The target is a thioredoxin domain-containing protein from Nitrospirota.

Target sequence: MTAMGMARIPPGTSAASFDLPSLDGGRMGSKDFAGKVVLLNFWATWCGPCKDEMPSLGRLREQLDPNVFAVVTMTTDVQADGIRRFLAQLRVTLPVLFDEQQDVSRAFMVRGLPTTFLIAADGTVLARAVGPREWDSAAAVALMQQALGQK

Starting minibinder: MKYSPETEELLFAFIHHFLRSVKRGDLEYAYSSYEDFASFLGMTPEEFLPDFIEGIEEYLRRNQ

Modelled complex:
Amino acid sequence: MTAMGMARIPPGTSAASFDLPSLDGGRMGSKDFAGKVVLLNFWATWCGPCKDEMPSLGRLREQLDPNVFAVVTMTTDVQADGIRRFLAQLRVTLPVLFDEQQDVSRAFMVRGLPTTFLIAADGTVLARAVGPREWDSAAAVALMQQALGQK
Amino acid sequence: MKYSPETEELLFAFIHHFLRSVKRGDLEYAYSSYEDFASFLGMTPEEFLPDFIEGIEEYLRRNQ
């Protein structure tokens, strides 16, 4: 975790649950990712550093088995068409959930963007990163694989 | 406003986020978003302030 500059979270800290509208229609929530290691990313279209890191999140998602690993993003943006244009310009495909009311970001104590959480398969929060990262780096992939080795 | 339509869309998305954060009392989150958006525009927080004020006024006018 130190190789990625992620802060360790005290053992036993449970991720807040969520149930939010999805960009693709319908809703997605904690239940849809049960049993998977989740990389949960908070971002916005107006956030430059978020734009900088997002392609690497997409590449990381493509490298790992979707049956055991997920990348999920949340945004306070409300304009679906603007979000689609943003993602299309970056050539990124990622799940996007709408946290317009900031209830989930508040529950995760997000106070700056981007902020990213690594959540173990049992729902505990393993680590947090504030600021952008290269998520498809060898260090990042190794960290995800360590998390996948945990119960 | 002196921004392209695309940049104006981002400005209003930022303002929406900022005002929501203030309403919830999360002033650290509000200020970090202000700094981030000023930086996105290539401005210091001080340089952005007049545009920010104008943007809030226009946002509120549109969202009455």
């Amino acid at each position: 975790m130190t190789a990625m500059g992620m802060a360790r979270i005290p053992p036993g800290t449970s991720a807040a649950s969520f149930d939010l509208p999805s960009l693709d229609g319908g809703r997605m929530g904690s239940k849809d990712f049960a049993g998977k290691v989740v990389l949960l990313n908070f971002w916005a279209t107006w956030c430059g550093p978020c734009k900088d890191e997002m392609p690497s999140l997409g590449r990381l998602r493509e490298q790992l088995d979707p049956n055991v690993f997920a990348v999920v993003t949340m945004t306070t943006d409300v304009q679906a068409d603007g979000i689609r244009r943003f993602l299309a310009q970056l050539r990124v495909t990622l799940p996007v959930l709408f946290d317009e009311q900031q209830d989930v970001s508040r529950a995760f104590m997000v106070r700056g963007l981007p902020t990213t959480f690594l959540i173990a398969a049992d729902g505990t929060v393993l680590a947090r990163a504030v600021g952008p990262r290269e998520w498809d780096s060898a260090a990042a992939v190794a960290l995800m694989q360590q998390a996948l080795g945990q119960k | 406003m002196k921004y392209s339509p695309e940049t104006e869309e981002l400005l209003f998305a930022f303002i929406h986020h900022f005002l929501r954060s203030v309403k919830r009392g999360d002033l650290e989150y509000a200020y970090s978003s202000y700094e981030d958006f000023a930086s996105f525009l290539g401005m210091t927080p001080e340089e952005f302030l007049p545009d920010f004020i104008e943007g809030i006024e226009e946002y509120l006018r549109r969202n009455q």

All structures here, and all judgments of whether a mutation strengthens, weakens or preserves binding, are computed rather than measured.

How does p.Glu28Asp in the binder affect binding? Predicted binding is impaired. On helix 2, Glu28 both lies against target Arg111 and forms a salt bridge with it. Aspartate keeps the bridge but seems too short to keep the packing, so the starting design remains the parent.

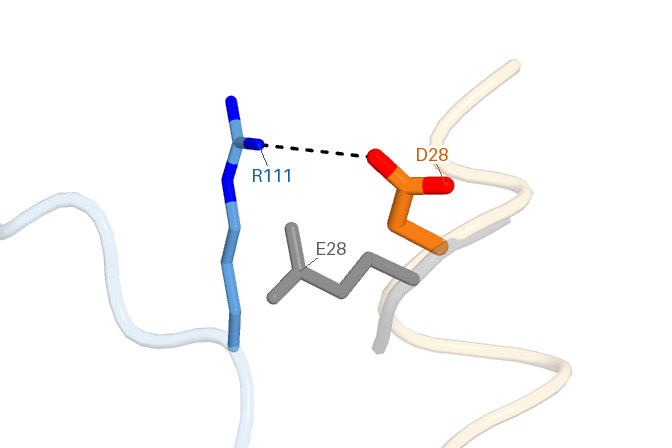
Binder p.Glu28Asp beside target Arg111, with the old side chain gray, the new one orange and the target blue. Here and below, any dashes link polar atoms that lie close in one sampled model; the text follows the consensus of the predictions, so the two can differ.

Is the mutant with p.Glu9Trp, p.Leu10Met, p.His17Phe and p.Phe40Leu a gain or a loss? A large predicted loss. It cannot be placed reliably on the target, so its contacts are unknown. Giving up Glu9's salt bridge to target Arg85 and His17's hydrogen bonds to target Thr76 and Gln102 may contribute.

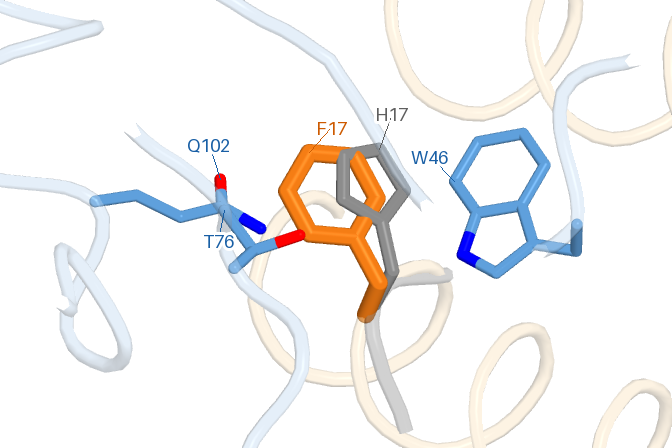
Mutation p.His17Phe, laid onto the parent's pose, with target Trp46, Thr76 and Gln102.

Would the binder bind better or worse after p.Ser21Asn? Worse, the prediction says. This helix 1 position still hydrogen-bonds to target Gln102, but binder His16 loses its bond to target Glu100, and His17 loses its bond to Thr76 and its backbone bond to Gln102. The larger amide may nudge the helix out of place.

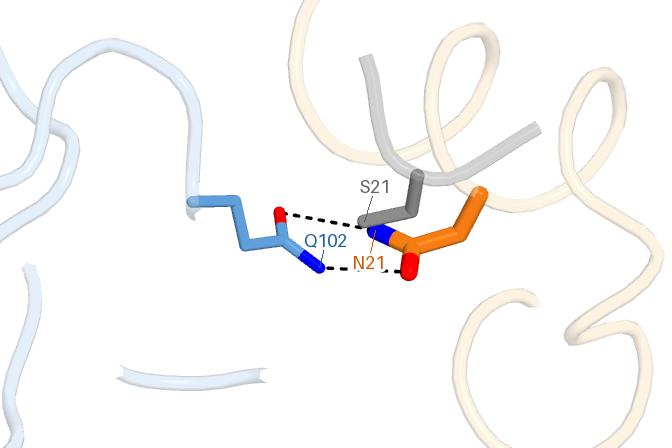
Mutation p.Ser21Asn beside target Gln102.

Is the interaction likely to be reinforced by p.Tyr29Phe? Yes, as modelled, and this mutant becomes the parent. Either ring nestles against target Gln102 and the loop from Val110 to Leu113, while binder His17 now also rests against target Thr76. The tyrosine hydroxyl has no hydrogen bond to the target, so removing it may spare the cost of burying a polar group.

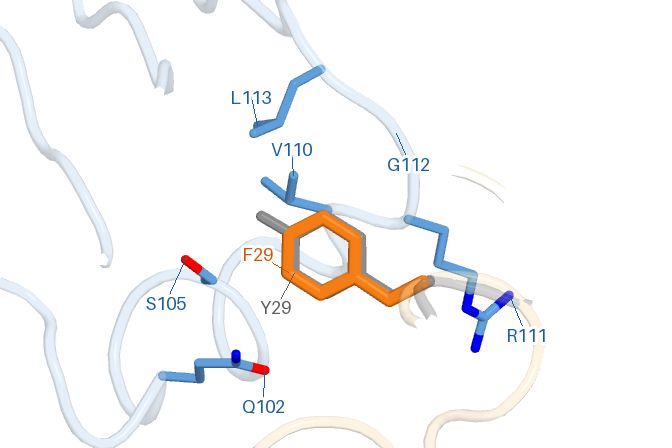
Mutation p.Tyr29Phe with target Gln102, Ser105 and Val110 to Leu113.

What is the verdict on p.Phe14Met, p.Arg24Asn and p.Ser32Asn? Favorable: predicted binding is stronger, and all three are carried forward. Asn24 keeps the hydrogen bond to the target's Gln101 backbone and, although it gives up a salt bridge to Asp103, lies against Arg106 without arginine's charge repulsion. Met14 still touches target Trp46, Asn32 still bonds to the target's Arg111 backbone, and binder Asp26 gains a salt bridge to Arg111. Relieving the repulsion may help, but no mutation is tested alone.

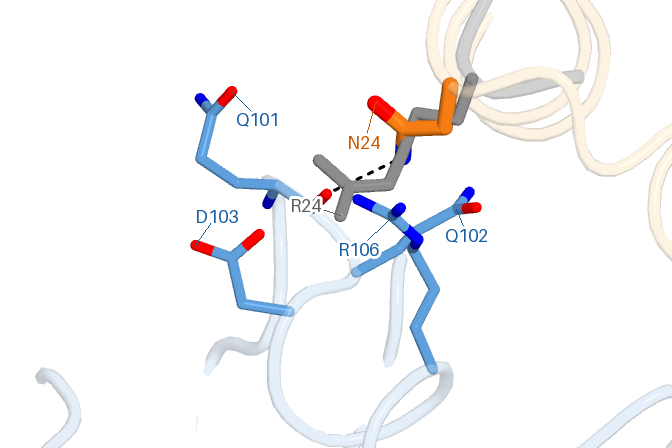
Mutation p.Arg24Asn with target Gln101, Gln102, Asp103 and Arg106.

Do p.Glu9Arg, p.His16Val and p.Phe29Leu make a weaker binder? Yes, a far weaker one is predicted. Arg9 turns a salt bridge with target Arg85 into a meeting of like charges, Val16 loses touch with target Val78, and Leu29 no longer reaches target Gln102, Ser105 or Leu113. Any of these could be costly.

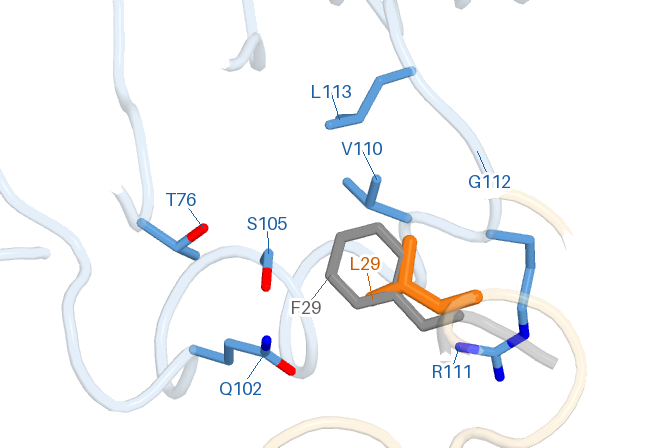
Mutation p.Phe29Leu with target Gln102, Ser105 and Val110 to Leu113.

What does p.Ser39Ala do to binding? Computed binding is essentially unchanged, and the parent stays. Neither side chain at this helix 2 position has a lasting contact with the target. Binder Asp26 loses its salt bridge to target Arg111, which suggests that the bridge matters little.

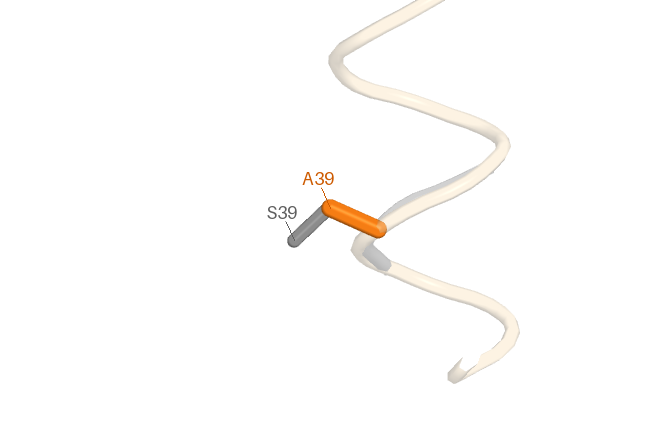
Mutation p.Ser39Ala, with no target residue near enough to draw.

Do p.Leu10Tyr, p.Glu28Gln and p.Phe37Met add up to a gain or a loss? A heavy loss is predicted, with no trustworthy bound arrangement. In the parent, Leu10 and Phe37 both lean on target Trp46, and Glu28 on target Arg111. Reshaping the surface around the tryptophan is a possible cause, though there are no new contacts to confirm it.

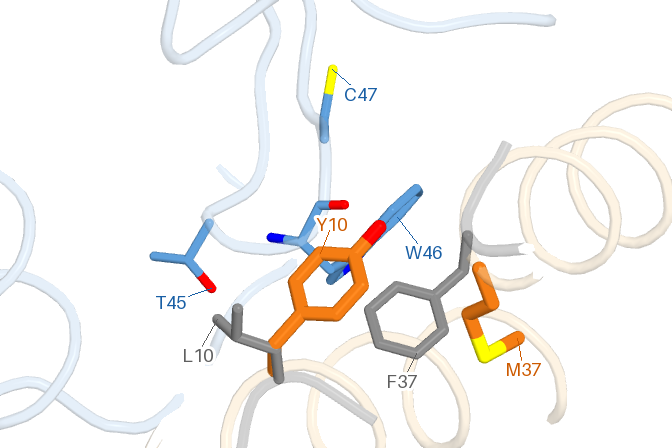
Mutations p.Leu10Tyr and p.Phe37Met, laid onto the parent's pose, with target Thr45, Trp46 and Cys47.

Would binding be better or worse after p.Leu10Asp, p.Asn24Asp and p.Phe29Trp? Much worse, as computed. Asp10 and Asp24 form salt bridges with target Lys51 and Arg106, respectively, but the contact with target Thr45 and the bond to the Gln101 backbone disappear. The bulkier Trp29 loses target Gln102, Gly112 and Leu113. New charge pairs apparently cannot make up for the poorer fit.

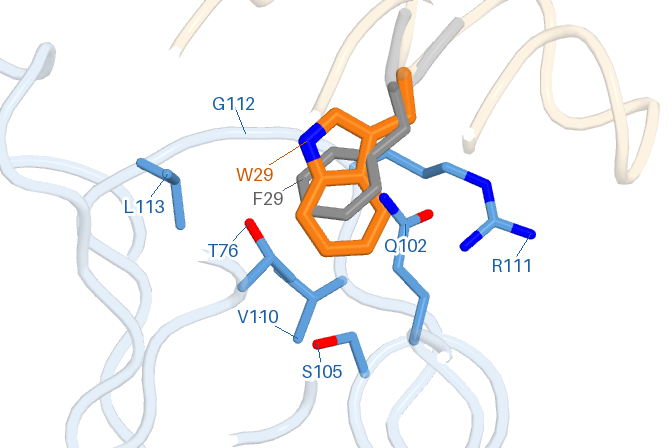
Mutation p.Phe29Trp with target Gln102, Ser105 and Val110 to Leu113.

Are p.His16Arg, p.Asp36Thr, p.Phe40Arg and p.Leu60Arg likely to reinforce the interaction? Yes, it is predicted to strengthen, and this mutant is the new parent. Arg16 keeps the contact with target Val78 and adds a salt bridge to Glu100. Where the old residues only graze the target, Thr36 settles against its Trp46 and Cys47, and Arg40 hydrogen-bonds to its Thr45 and Trp46 backbone despite the nearby positive Lys51. Binder Asn32 switches its bond from the backbone of target Arg111 to that of Leu113, while Arg60, on helix 3, makes no stable contact. The credit cannot be assigned to any one mutation.

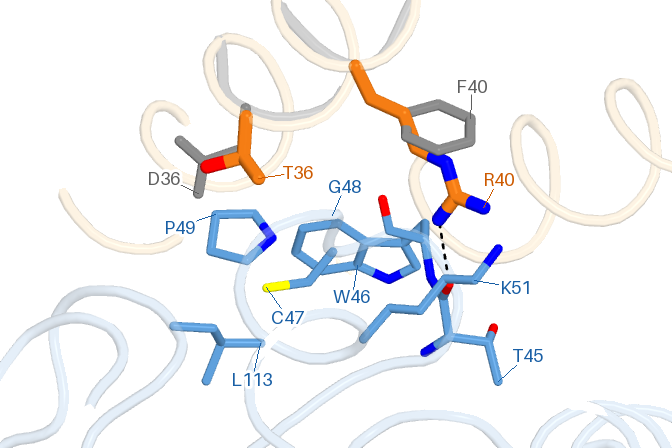
Mutations p.Phe40Arg and p.Asp36Thr with target Thr45, Trp46, Cys47 and Lys51.

What is the verdict on p.Met14Tyr, p.Asn32Ser, p.Phe37Val and p.Arg40Met? Very unfavorable: much weaker binding is expected, and no dependable complex emerges. Binder positions 14, 37 and 40 all touch target Trp46 in the parent, so the fit around that ring may be disrupted.

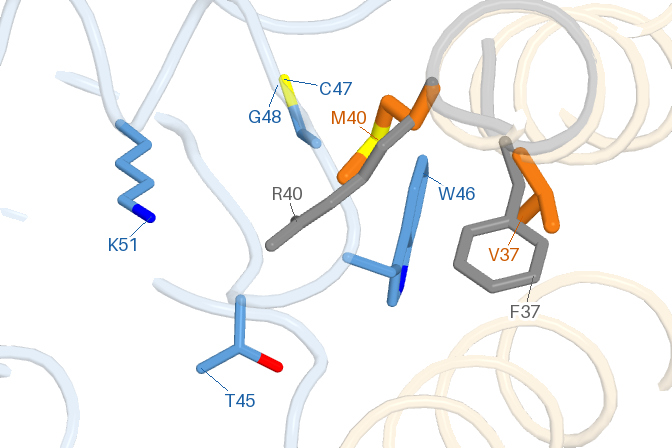
Mutations p.Arg40Met and p.Phe37Val, laid onto the parent's pose, with target Thr45, Trp46 and Lys51.

Does p.Met14Tyr alone weaken the binder? Yes, predicted binding falls sharply. Tyrosine still touches target Trp46, and even adds contact with Pro49 and a hydrogen bond to the Leu113 backbone. However, binder His17 loses its hold on target Thr76, and binder Asn32 leaves Gly112. The tyrosine seems to win its contacts at the expense of more valuable ones.

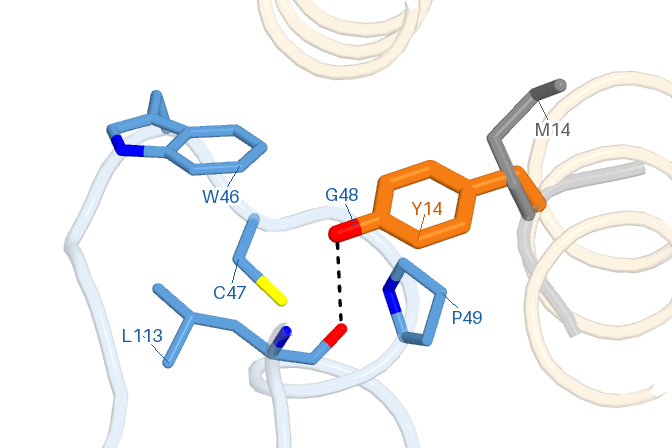
Mutation p.Met14Tyr, with the parent laid onto the new pose, beside target Trp46, Pro49 and Leu113.

How does binding fare with p.His17Tyr? It is greatly impaired in the prediction. Tyrosine touches target Trp46, Thr76, Gln102 and Leu113, but the hydrogen bonds from this position to Thr76 and Gln102 are gone, as is binder Asn24's bond to Gln101. The site appears to suit a compact, polar ring.

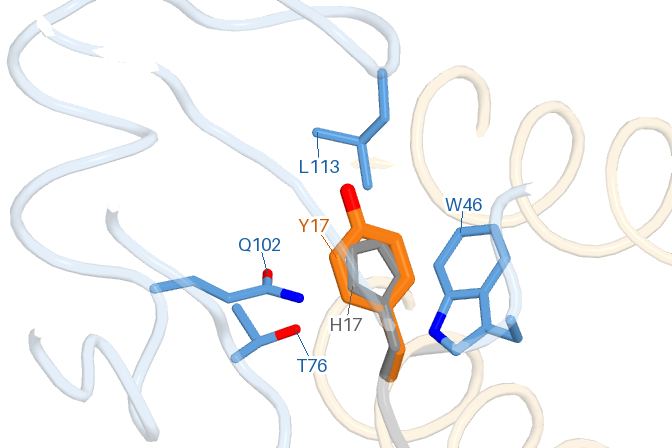
Mutation p.His17Tyr with target Trp46, Thr76, Gln102 and Leu113.

Is p.Arg40Tyr a gain or a loss? Seemingly neither: the prediction is a wash, and the parent is kept. Tyrosine only brushes target Trp46 and Gly48, giving up arginine's bonds to the target backbone but also its repulsion from Lys51. These effects may cancel, or both may be small.

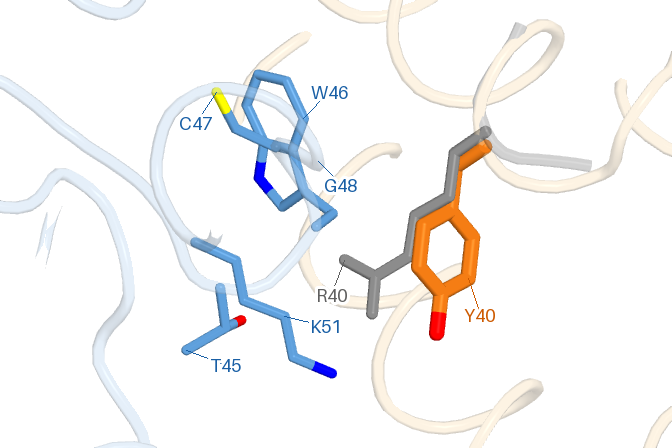
Mutation p.Arg40Tyr with target Thr45, Trp46, Gly48 and Lys51.

Would the binder do better or worse with p.Met14Leu, p.Ser33Asn and p.Phe37Leu? Far worse, as modelled. Leu14 stays against target Trp46 and Asn33 gains a hydrogen bond to it, but Leu37 hardly reaches it. Binder Phe29 and Asn32 also lose target Gly112. Lost aromatic packing at 37 or crowding at 33 could be responsible.

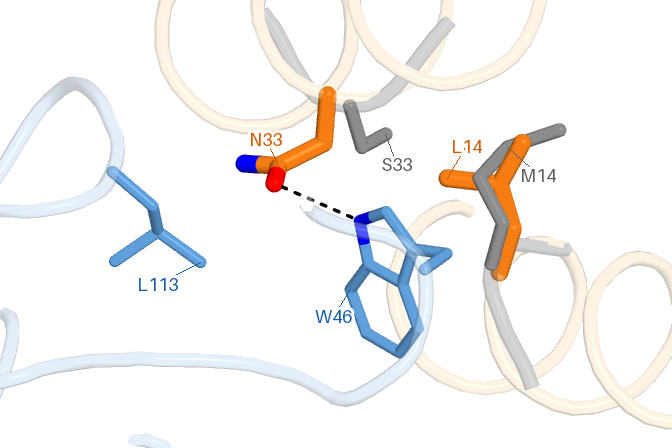
Mutations p.Ser33Asn and p.Met14Leu with target Trp46 and Leu113.

Is the interaction likely to be reinforced by p.Met14Phe, p.Ser33Ala and p.Thr36Ser? No, it is predicted to stay much as it is, and the parent stands. Phe14 and Ala33 both keep contact with target Trp46, while Ser36 merely skims that loop. Together these substitutions are tolerated, suggesting that position 33 can do without a hydroxyl.

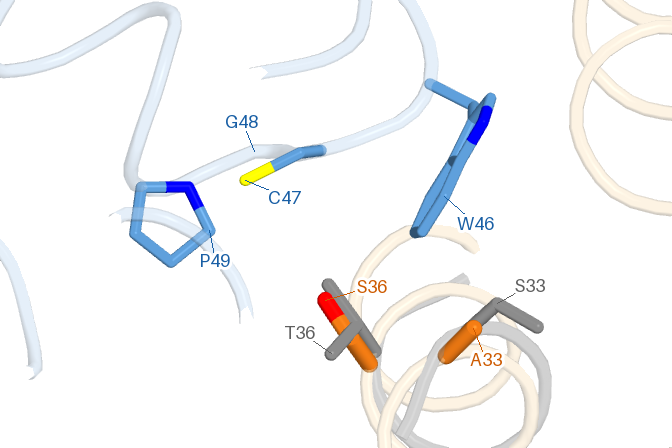
Mutations p.Thr36Ser and p.Ser33Ala with target Trp46 to Pro49.

What is the verdict on p.Asn24Arg, p.Phe29Ser and p.Arg40Glu? Strongly unfavorable for predicted binding. Ser29 abandons nearly all the surface that phenylalanine covers, a plausible main cost. Arg24 regains the bridge to target Asp103 along with the repulsion from Arg106, and Glu40 bonds to the backbone of target Gly48 instead of Thr45 and Trp46.

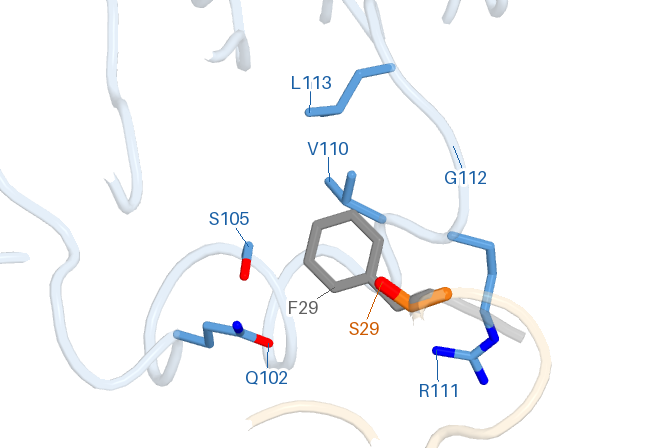
Mutation p.Phe29Ser with target Gln102, Ser105 and Val110 to Leu113.

Do p.Met14Val, p.His17Ile and p.Phe29Trp make the binder weaker? Yes, much weaker by prediction. Val14 still meets target Trp46, but Ile17 loses that ring and has no polar group for target Thr76. Trp29 misses target Gly112, and binder Arg16 loses its salt bridge to Glu100, so the damage may be shared.

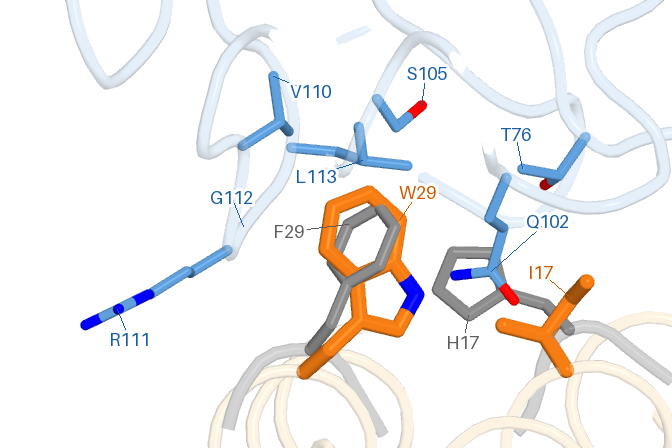
Mutations p.Phe29Trp and p.His17Ile with target Thr76, Gln102 and Val110 to Leu113.

What is the outcome of p.Arg16Tyr, p.His17Ser and p.Ser33Trp? Predicted binding is severely impaired, and the mutant's placement is too uncertain to read contacts from. In principle, Tyr16 cannot form a salt bridge with target Glu100, Ser17 may fall short of target Thr76, and Trp33 may collide with target Trp46.

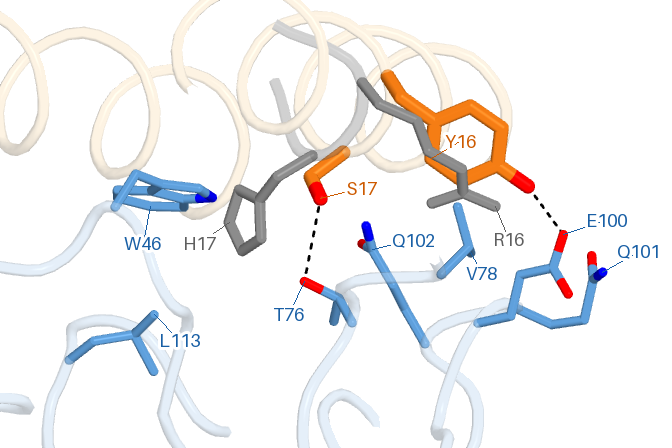
Mutations p.His17Ser and p.Arg16Tyr, laid onto the parent's pose, with target Trp46, Thr76, Val78, Glu100 and Gln102.

The best design overall carries p.Phe14Met, p.His16Arg, p.Arg24Asn, p.Tyr29Phe, p.Ser32Asn, p.Asp36Thr, p.Phe40Arg and p.Leu60Arg. It is predicted to bind far better than the starting design, with a confidently modelled interface.

Final sequence: MKYSPETEELLFAMIRHFLRSVKNGDLEFAYNSYETFASRLGMTPEEFLPDFIEGIEEYRRRNQ

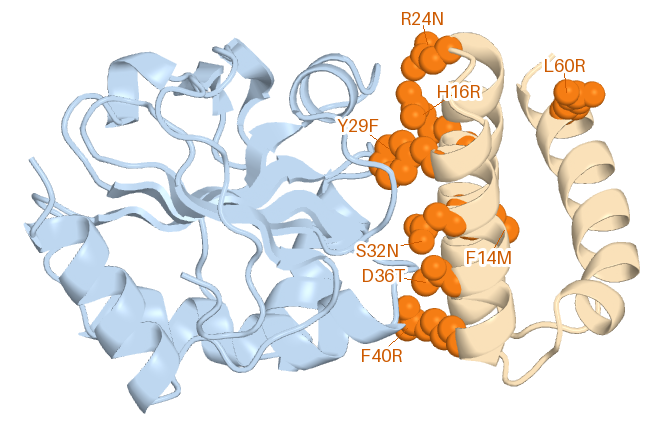
The final complex, with the target pale blue, the binder pale orange and side chains that differ from the start as orange spheres.

The predictions favor a binder that surrounds target Trp46 and covers the loop from Val110 to Leu113. Around the tryptophan, they favor hydrophobic Leu10 and Phe37, methionine or phenylalanine at 14, and small residues at 33 and 36. Against the loop, phenylalanine at 29 beats tyrosine, and glutamate at 28 beats aspartate. Leucine, serine and tryptophan at 29 appear only in much poorer mutants, though always alongside other mutations.

On helix 1, the predictions favor compact hydrogen-bonding residues: His17 for target Thr76 and Ser21 for target Gln102. Arg16 facing target Glu100 and a neutral Asn24 beside target Arg106 belong to favorable combinations, while binder positions 39 and 40 show some tolerance. The things to avoid are tyrosine at 14 or 17, probably positive charge facing target Arg85, and any new contact that comes at the cost of the fit of binder His17 or Phe29.